Client: The target is a ribosomal RNA small subunit methyltransferase E PUA-like domain-containing protein from Pelagibacterales bacterium.

Target sequence: MSNIRLFFEKSLSLNLNSTLDKSQSHYLSKVMRINIGKSFSLFNQSGEWEAKVENIDKGIVEFLVIKKLRSANREKEIWLAFAPIN

Starting nanobody, numbered sequentially: QVQLVEYGGGSVQAGGYLRLSCVASGSTSSIFLMGWYRQAPGKERELVASITSRGRTNYADSVKGRFTISRDNAKNTVYLQMNSLKPEDTAVYYCAANLYGSSGIDYWGQGTQVTVSS

Backbone model:
Amino acid sequence: MSNIRLFFEKSLSLNLNSTLDKSQSHYLSKVMRINIGKSFSLFNQSGEWEAKVENIDKGIVEFLVIKKLRSANREKEIWLAFAPIN
Amino acid sequence: QVQLVEYGGGSVQAGGYLRLSCVASGSTSSIFLMGWYRQAPGKERELVASITSRGRTNYADSVKGRFTISRDNAKNTVYLQMNSLKPEDTAVYYCAANLYGSSGIDYWGQGTQVTVSS
């Protein structure tokens, strides 16, 4: 299934419970209109991870990382350095 | 603008119990998550347990079933009940806070020593 993919600057790990910044929260909640309980992906140097929306409060998306989708590899290292921040 | 102070550290024999508390002060309404990390000599700081403002908890596998995190919002305090302590739980325990809209931990306490002897 097609999935929303967001770059996450900080470390990602299984069971990470955190929030998105205001820009990414607005994108996910208002532009993409994601609902609580739906999944999206986060990616950075460690690979790509599935995250679930746990709540949207004060315009801020709360999420839980529920599984690792794929590891980064040599072919992706260059494009991860250029991933858009949005 | 958040200060975190840990209480309750100390020495105990294996199989014993300790309860840590962390009192938050300052701009506490902006806190999304509070939690406990620990660092043993020569090791990296690792998550022990965390609790969100809505009460969702998360635990490291090594402490599941032995440690319980809880939160008293009226006192801006988070607790870590540590049962069935083992020597490998020996570490400096740090309170941590993550603010809404921020990535990762924004504030750390000064740490409290927990020593578990065999």

Consultant: The structures and the effects of mutations are all inferred from computer predictions, not measured.

Client: What does L33Y/S103Y do to the nanobody?

Consultant: Predicted affinity decreases, so the starting design stays. The mutations put large aromatic rings in CDR1 and CDR3, but neither design docks convincingly, so contacts cannot explain the decline.

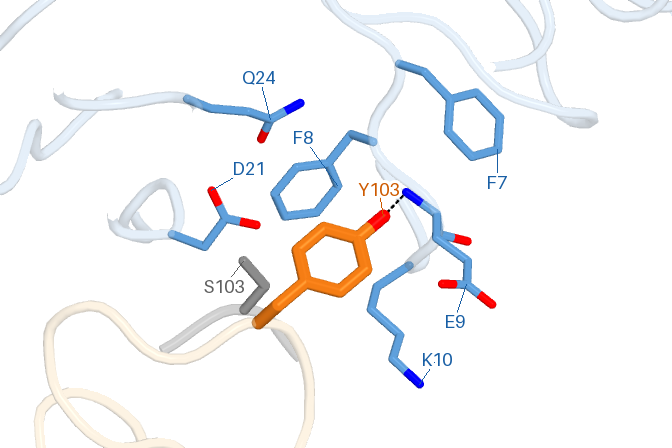
S103Y near target F8, K10 and D21, with the old binder overlaid on the new pose; old side chains are gray, new ones orange and target residues blue. In every panel, a dashed line is a polar contact in that particular model; some don't hold up in repeat predictions, and the text doesn't count them.

Client: And S29A, in CDR1?

Consultant: Predicted affinity is about unchanged. Removing this hydroxyl leaves the binder's placement uncertain, and the mutation is not kept.

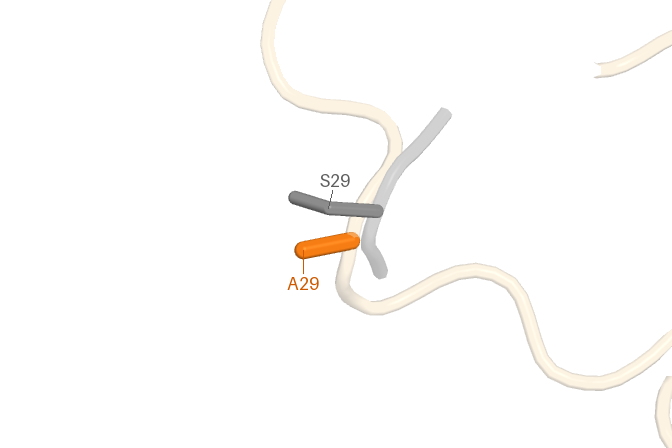
S29A, with no target residue near enough to draw.

Client: What about L99I/G101V, in CDR3?

Consultant: This candidate is less likely to bind, by the model. Both new side chains branch near the backbone and could restrict the loop, but without a reliable pose that is conjecture.

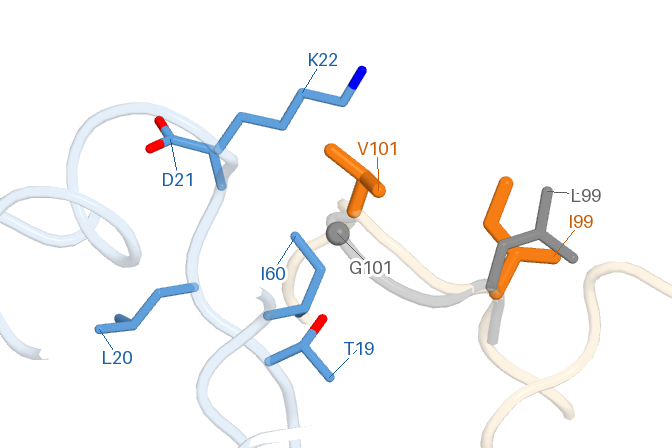
L99I/G101V with target T19, L20, D21, K22 and I60.

Client: Suppose the mutation is G101K alone?

Consultant: Predicted affinity decreases, and the starting design remains the best so far. There is still no dependable pose, though the result suggests that the loop benefits from glycine's small size or flexibility.

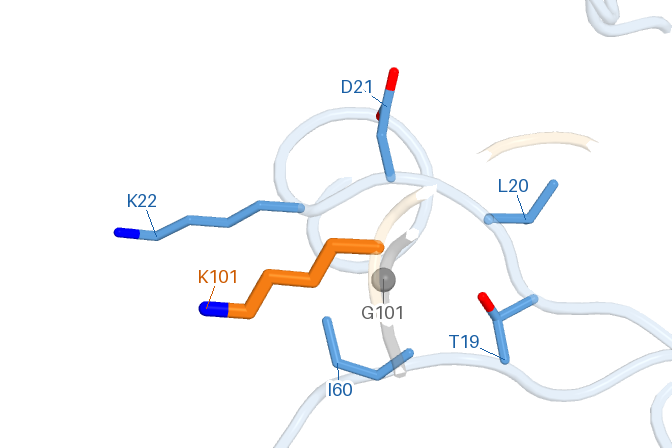
G101K with target T19, L20, D21, K22 and I60.

Client: How does R54S/S102D fare?

Consultant: Predicted affinity increases, making this the best design so far, and a credible pose emerges. Binder S54 in CDR2 has no consistent contact, while D102 in CDR3 only grazes target K10 and T19. The shift toward negative charge may suit that lysine, but neither mutation can be credited separately.

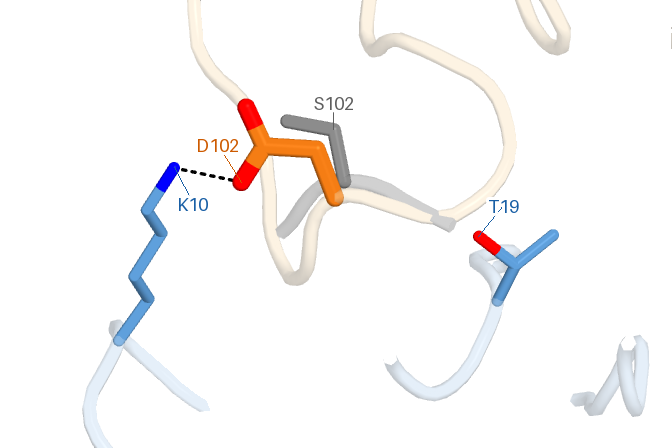
S102D with target K10 and T19.

Client: Building on that, what about N98D/S103R?

Consultant: By the model, it is far less likely to bind. Before these CDR3 mutations, binder N98 hydrogen-bonds to the backbone of target N17, and binder S103 rests against target F8. Afterward, the pose is unreliable. Aspartate lacks asparagine's hydrogen-bond donor and arginine adds bulk and charge, so either could be responsible.

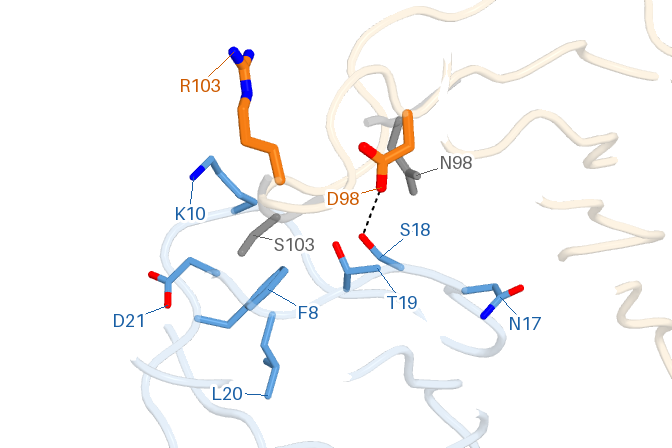
N98D/S103R with target F8, K10, N17, S18 and T19.

Client: And N58L/N98D?

Consultant: Predicted affinity falls sharply, and the pose becomes uncertain. Binder N58 in CDR2 hydrogen-bonds to the backbone of target N15, which leucine's side chain cannot do, and the bond from binder N98 is also at stake. N98D is a suspect in both of these rejected pairs, though neither isolates it.

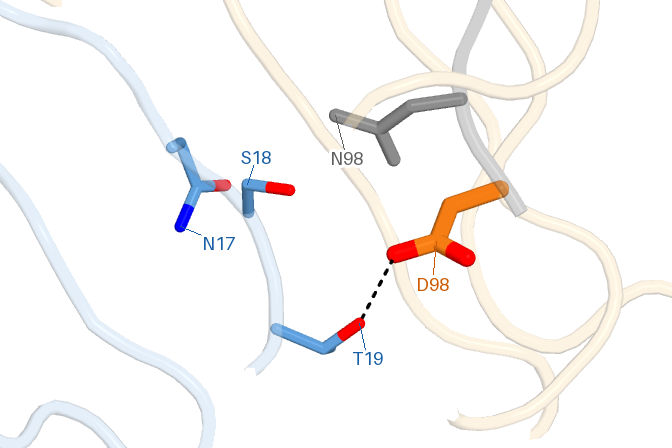
N98D with target N17, S18 and T19.

Client: What happens with N98H/D102S?

Consultant: The model finds it about as likely to bind, so it is not adopted. Binder H98 trades the bond to target N17 for packing and a hydrogen bond with S18, while binder S102 makes a backbone hydrogen bond to target T19. Binder T52 gains contact with target N17, but binder L47 and Y100 lose their packing on target N15 and T19, respectively. Gains and losses may cancel.

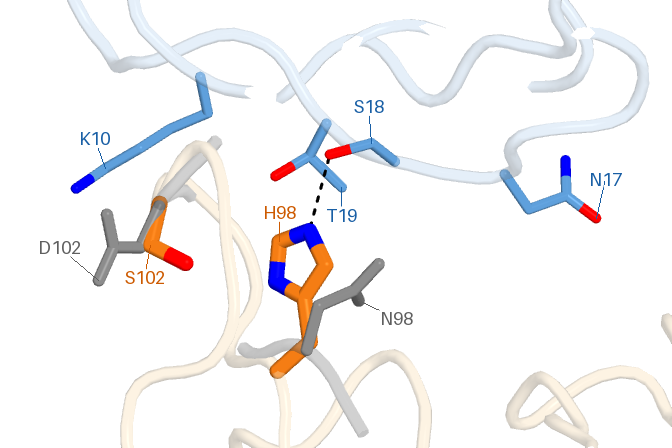
N98H/D102S with target K10, N17, S18 and T19.

Client: And N98H/I105V?

Consultant: Predicted affinity increases, and both mutations carry forward. Binder H98 lies against target F8, K10, L16 and S18 and hydrogen-bonds to S18, so its polar ring seems suited to this mixed surface. Binder V105 in CDR3 touches target E9, where isoleucine had no lasting contact. Elsewhere, binder T52 and N58 shift onto target N17, binder D106 bonds to the backbone of target S11, and binder L47 and N58 lose their contacts with target N15. The credit belongs to the pair.

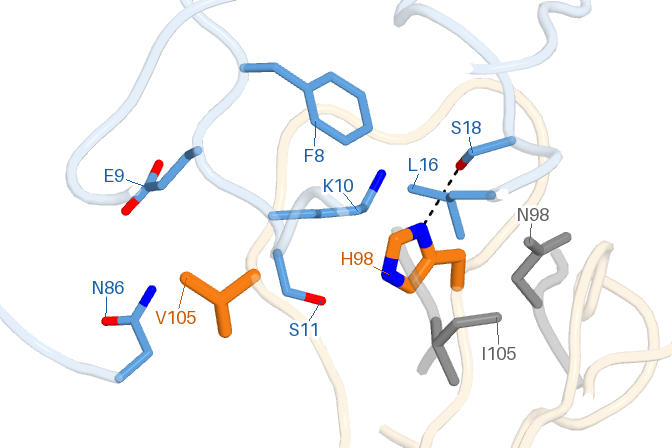
N98H/I105V with target F8, E9, K10, S11, L16 and S18.

Client: What does G101L/D106N do?

Consultant: This candidate is much less likely to bind, by the model, and has no trustworthy pose. In the best design so far, binder G101 makes a backbone hydrogen bond to target T19, while binder D106 packs against target K10 and S11 and hydrogen-bonds to S11. Leucine may crowd the backbone pairing, consistent with the earlier replacements of this glycine, but removing the charge beside target K10 could also matter.

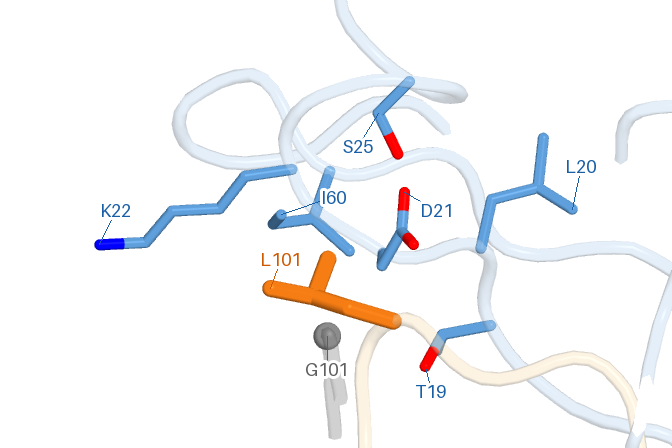
G101L overlaid on the earlier design's pose, near target T19, L20, D21 and I60.

Client: What if S54R restores the original arginine?

Consultant: Predicted affinity rises, giving a new best design so far. Where serine made no stable contact, binder R54 reaches target D57 and E62 and forms salt bridges. A long, positive side chain suits this acidic patch, apparently outweighing the loss of contacts from binder F32 and N58 to target N17. That hints that S102D drove the earlier gain, although the surrounding sequence has since changed.

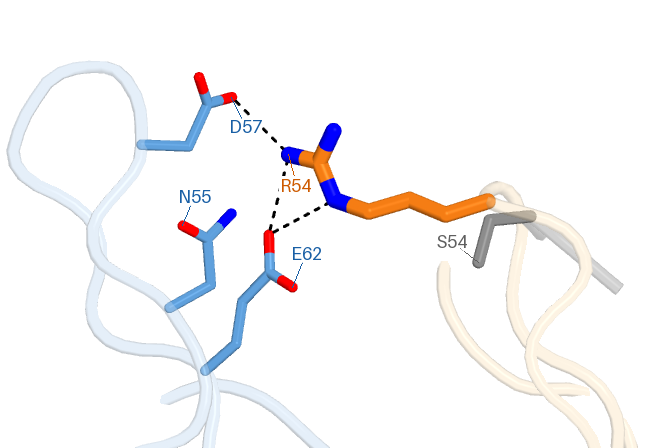
S54R with target N55, D57 and E62.

Client: How about S53D/V105I?

Consultant: Predicted affinity drops steeply. Binder position 53 in CDR2 has no persistent contact as either residue, and 105 merely brushes the target, at K10 before and at E9 and K10 after. The losses lie elsewhere: binder R54 stops packing on target E62, binder H98 leaves target F8, and binder Y100 loses a hydrogen bond to target D57. An added negative charge near R54 or a bulkier 105 might shift the loops, but the cause is unresolved.

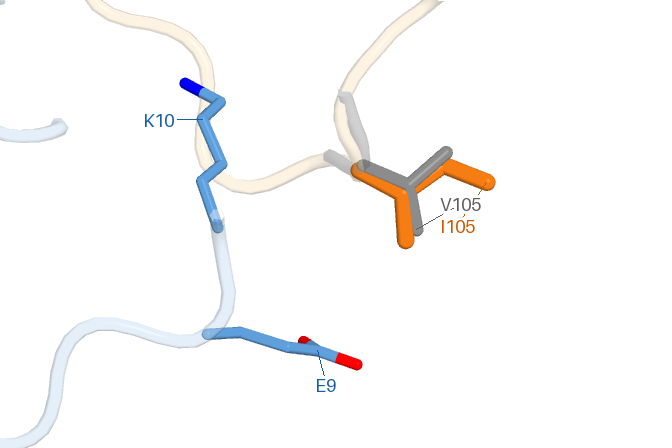
V105I with target E9 and K10.

Client: And L33F, in CDR1?

Consultant: The model makes it more likely to bind, and it is kept. Leucine sits against target N17, whereas phenylalanine packs on target L16, a better hydrophobic match. Hydrogen bonds also appear from binder framework residue Y37 to target S13 and from the backbone of binder G104 to target K10, suggesting a snugger overall fit.

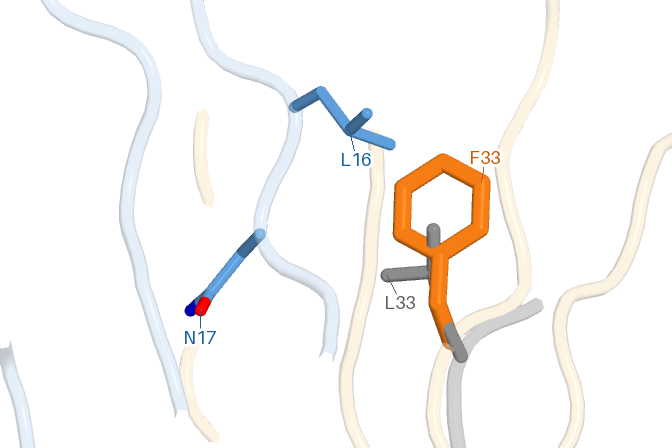
L33F with target L16 and N17.

Client: What about F32L next door?

Consultant: Predicted affinity decreases greatly. Binder F32 spans target S18, T19 and E62, and with leucine the model no longer settles on a pose. The broad, flat ring probably covers this stretch of strands in a way that a smaller, branched side chain cannot.

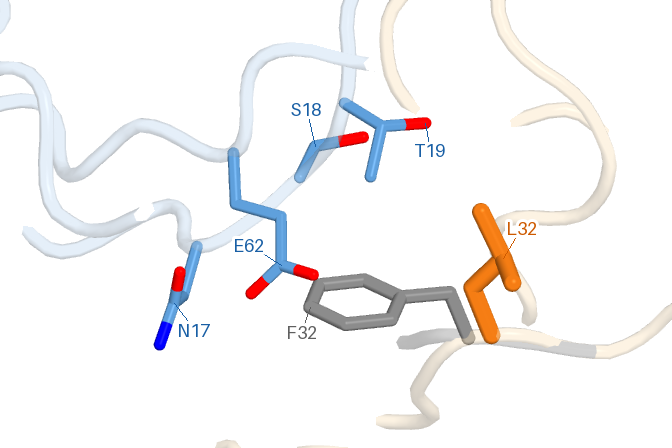
F32L overlaid on the earlier design's pose, near target N17, S18, T19 and E62.

Client: What does D102S do on its own?

Consultant: It makes binding far less likely, by the model, and leaves no convincing pose. Binder D102 hydrogen-bonds to target K10 through its backbone, which serine could also do, so that contact does not explain the loss. Aspartate may shape the loop or attract the lysine. The same mutation made little difference when paired with N98H earlier, so its cost may depend on context or have been offset there.

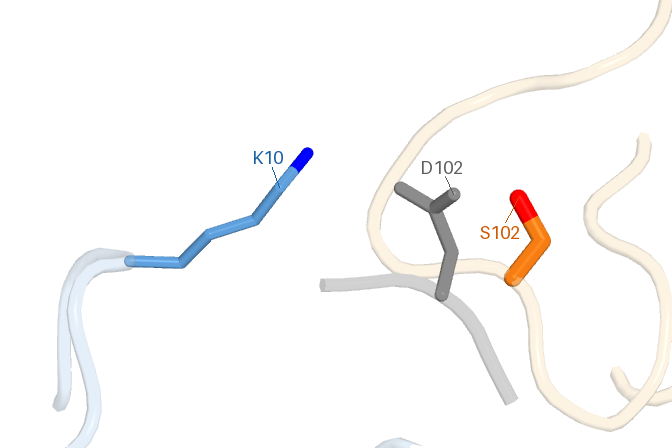
D102S with target K10.

Client: And R56Y, in CDR2?

Consultant: Predicted affinity holds about steady, and arginine stays. Binder R56 forms a salt bridge with target E54, while tyrosine only skims target N17. That bridge seems dispensable, perhaps because water competes for it.

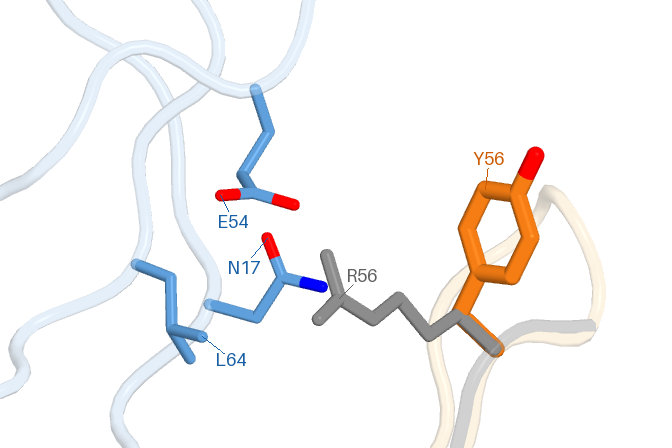
R56Y with target N17, E54 and L64.

Client: What about S103H?

Consultant: It is about equally likely to bind, by the model, and is not retained. Like serine, binder H103 packs against target D21, and it adds hydrogen bonds to target E9 and D21. However, the backbone bond from binder G104 to target K10 disappears, possibly cancelling the gain.

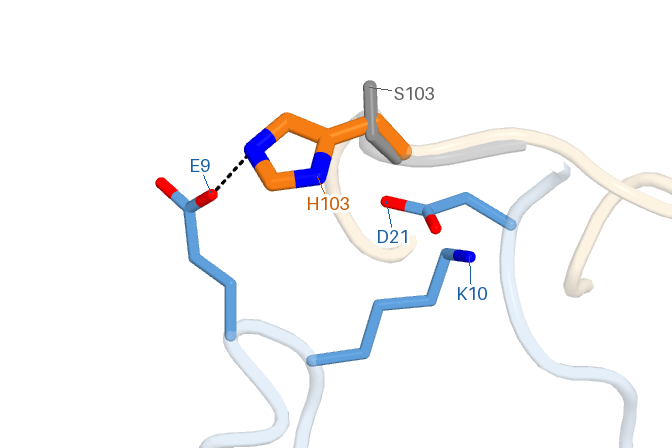
S103H with target E9, K10 and D21.

Client: Which design is best overall?

Consultant: The one carrying L33F/N98H/S102D/I105V, with R54 restored. By the model, it is far more likely to bind than the start, and its interface is confidently placed.

Final sequence: QVQLVEYGGGSVQAGGYLRLSCVASGSTSSIFFMGWYRQAPGKERELVASITSRGRTNYADSVKGRFTISRDNAKNTVYLQMNSLKPEDTAVYYCAAHLYGDSGVDYWGQGTQVTVSS

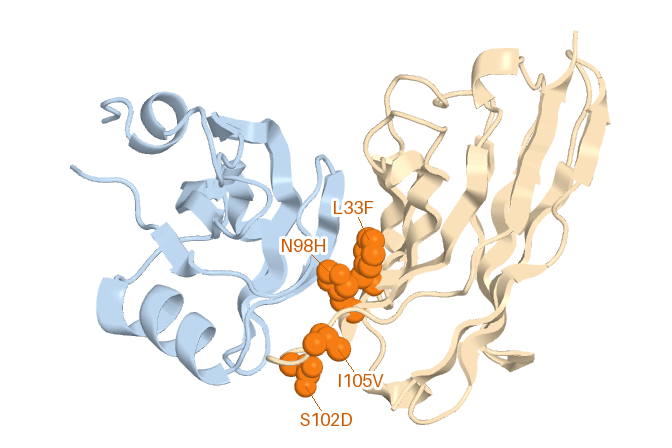
The final complex, with the target pale blue, the binder pale orange and side chains that differ from the start as orange spheres.

Client: So what does this target want from a binder?

Consultant: The predictions favor aromatic cover for the target strand from L16 to T19: phenylalanines at binder 32 and 33, and a polar ring, histidine, at 98, although that was never changed alone. Binder Y100 extends the packing to target I60 and E62. The acidic patch at target D57 and E62 favors arginine at binder 54.

Binder CDR3 lies along target K10, S11 and T19, with backbone hydrogen bonds from G101, D102 and G104 and further bonds from D106. Glycine at 101 and aspartate at 102 are preferred, while binder 56 tolerates tyrosine and 103 tolerates histidine.

The predictions argue against shrinking binder F32 to leucine, replacing G101, or putting serine at 54 or 102 in this design. Aspartate at binder 53 or 98 and asparagine at 106 also warrant caution, though that evidence comes only from paired mutations.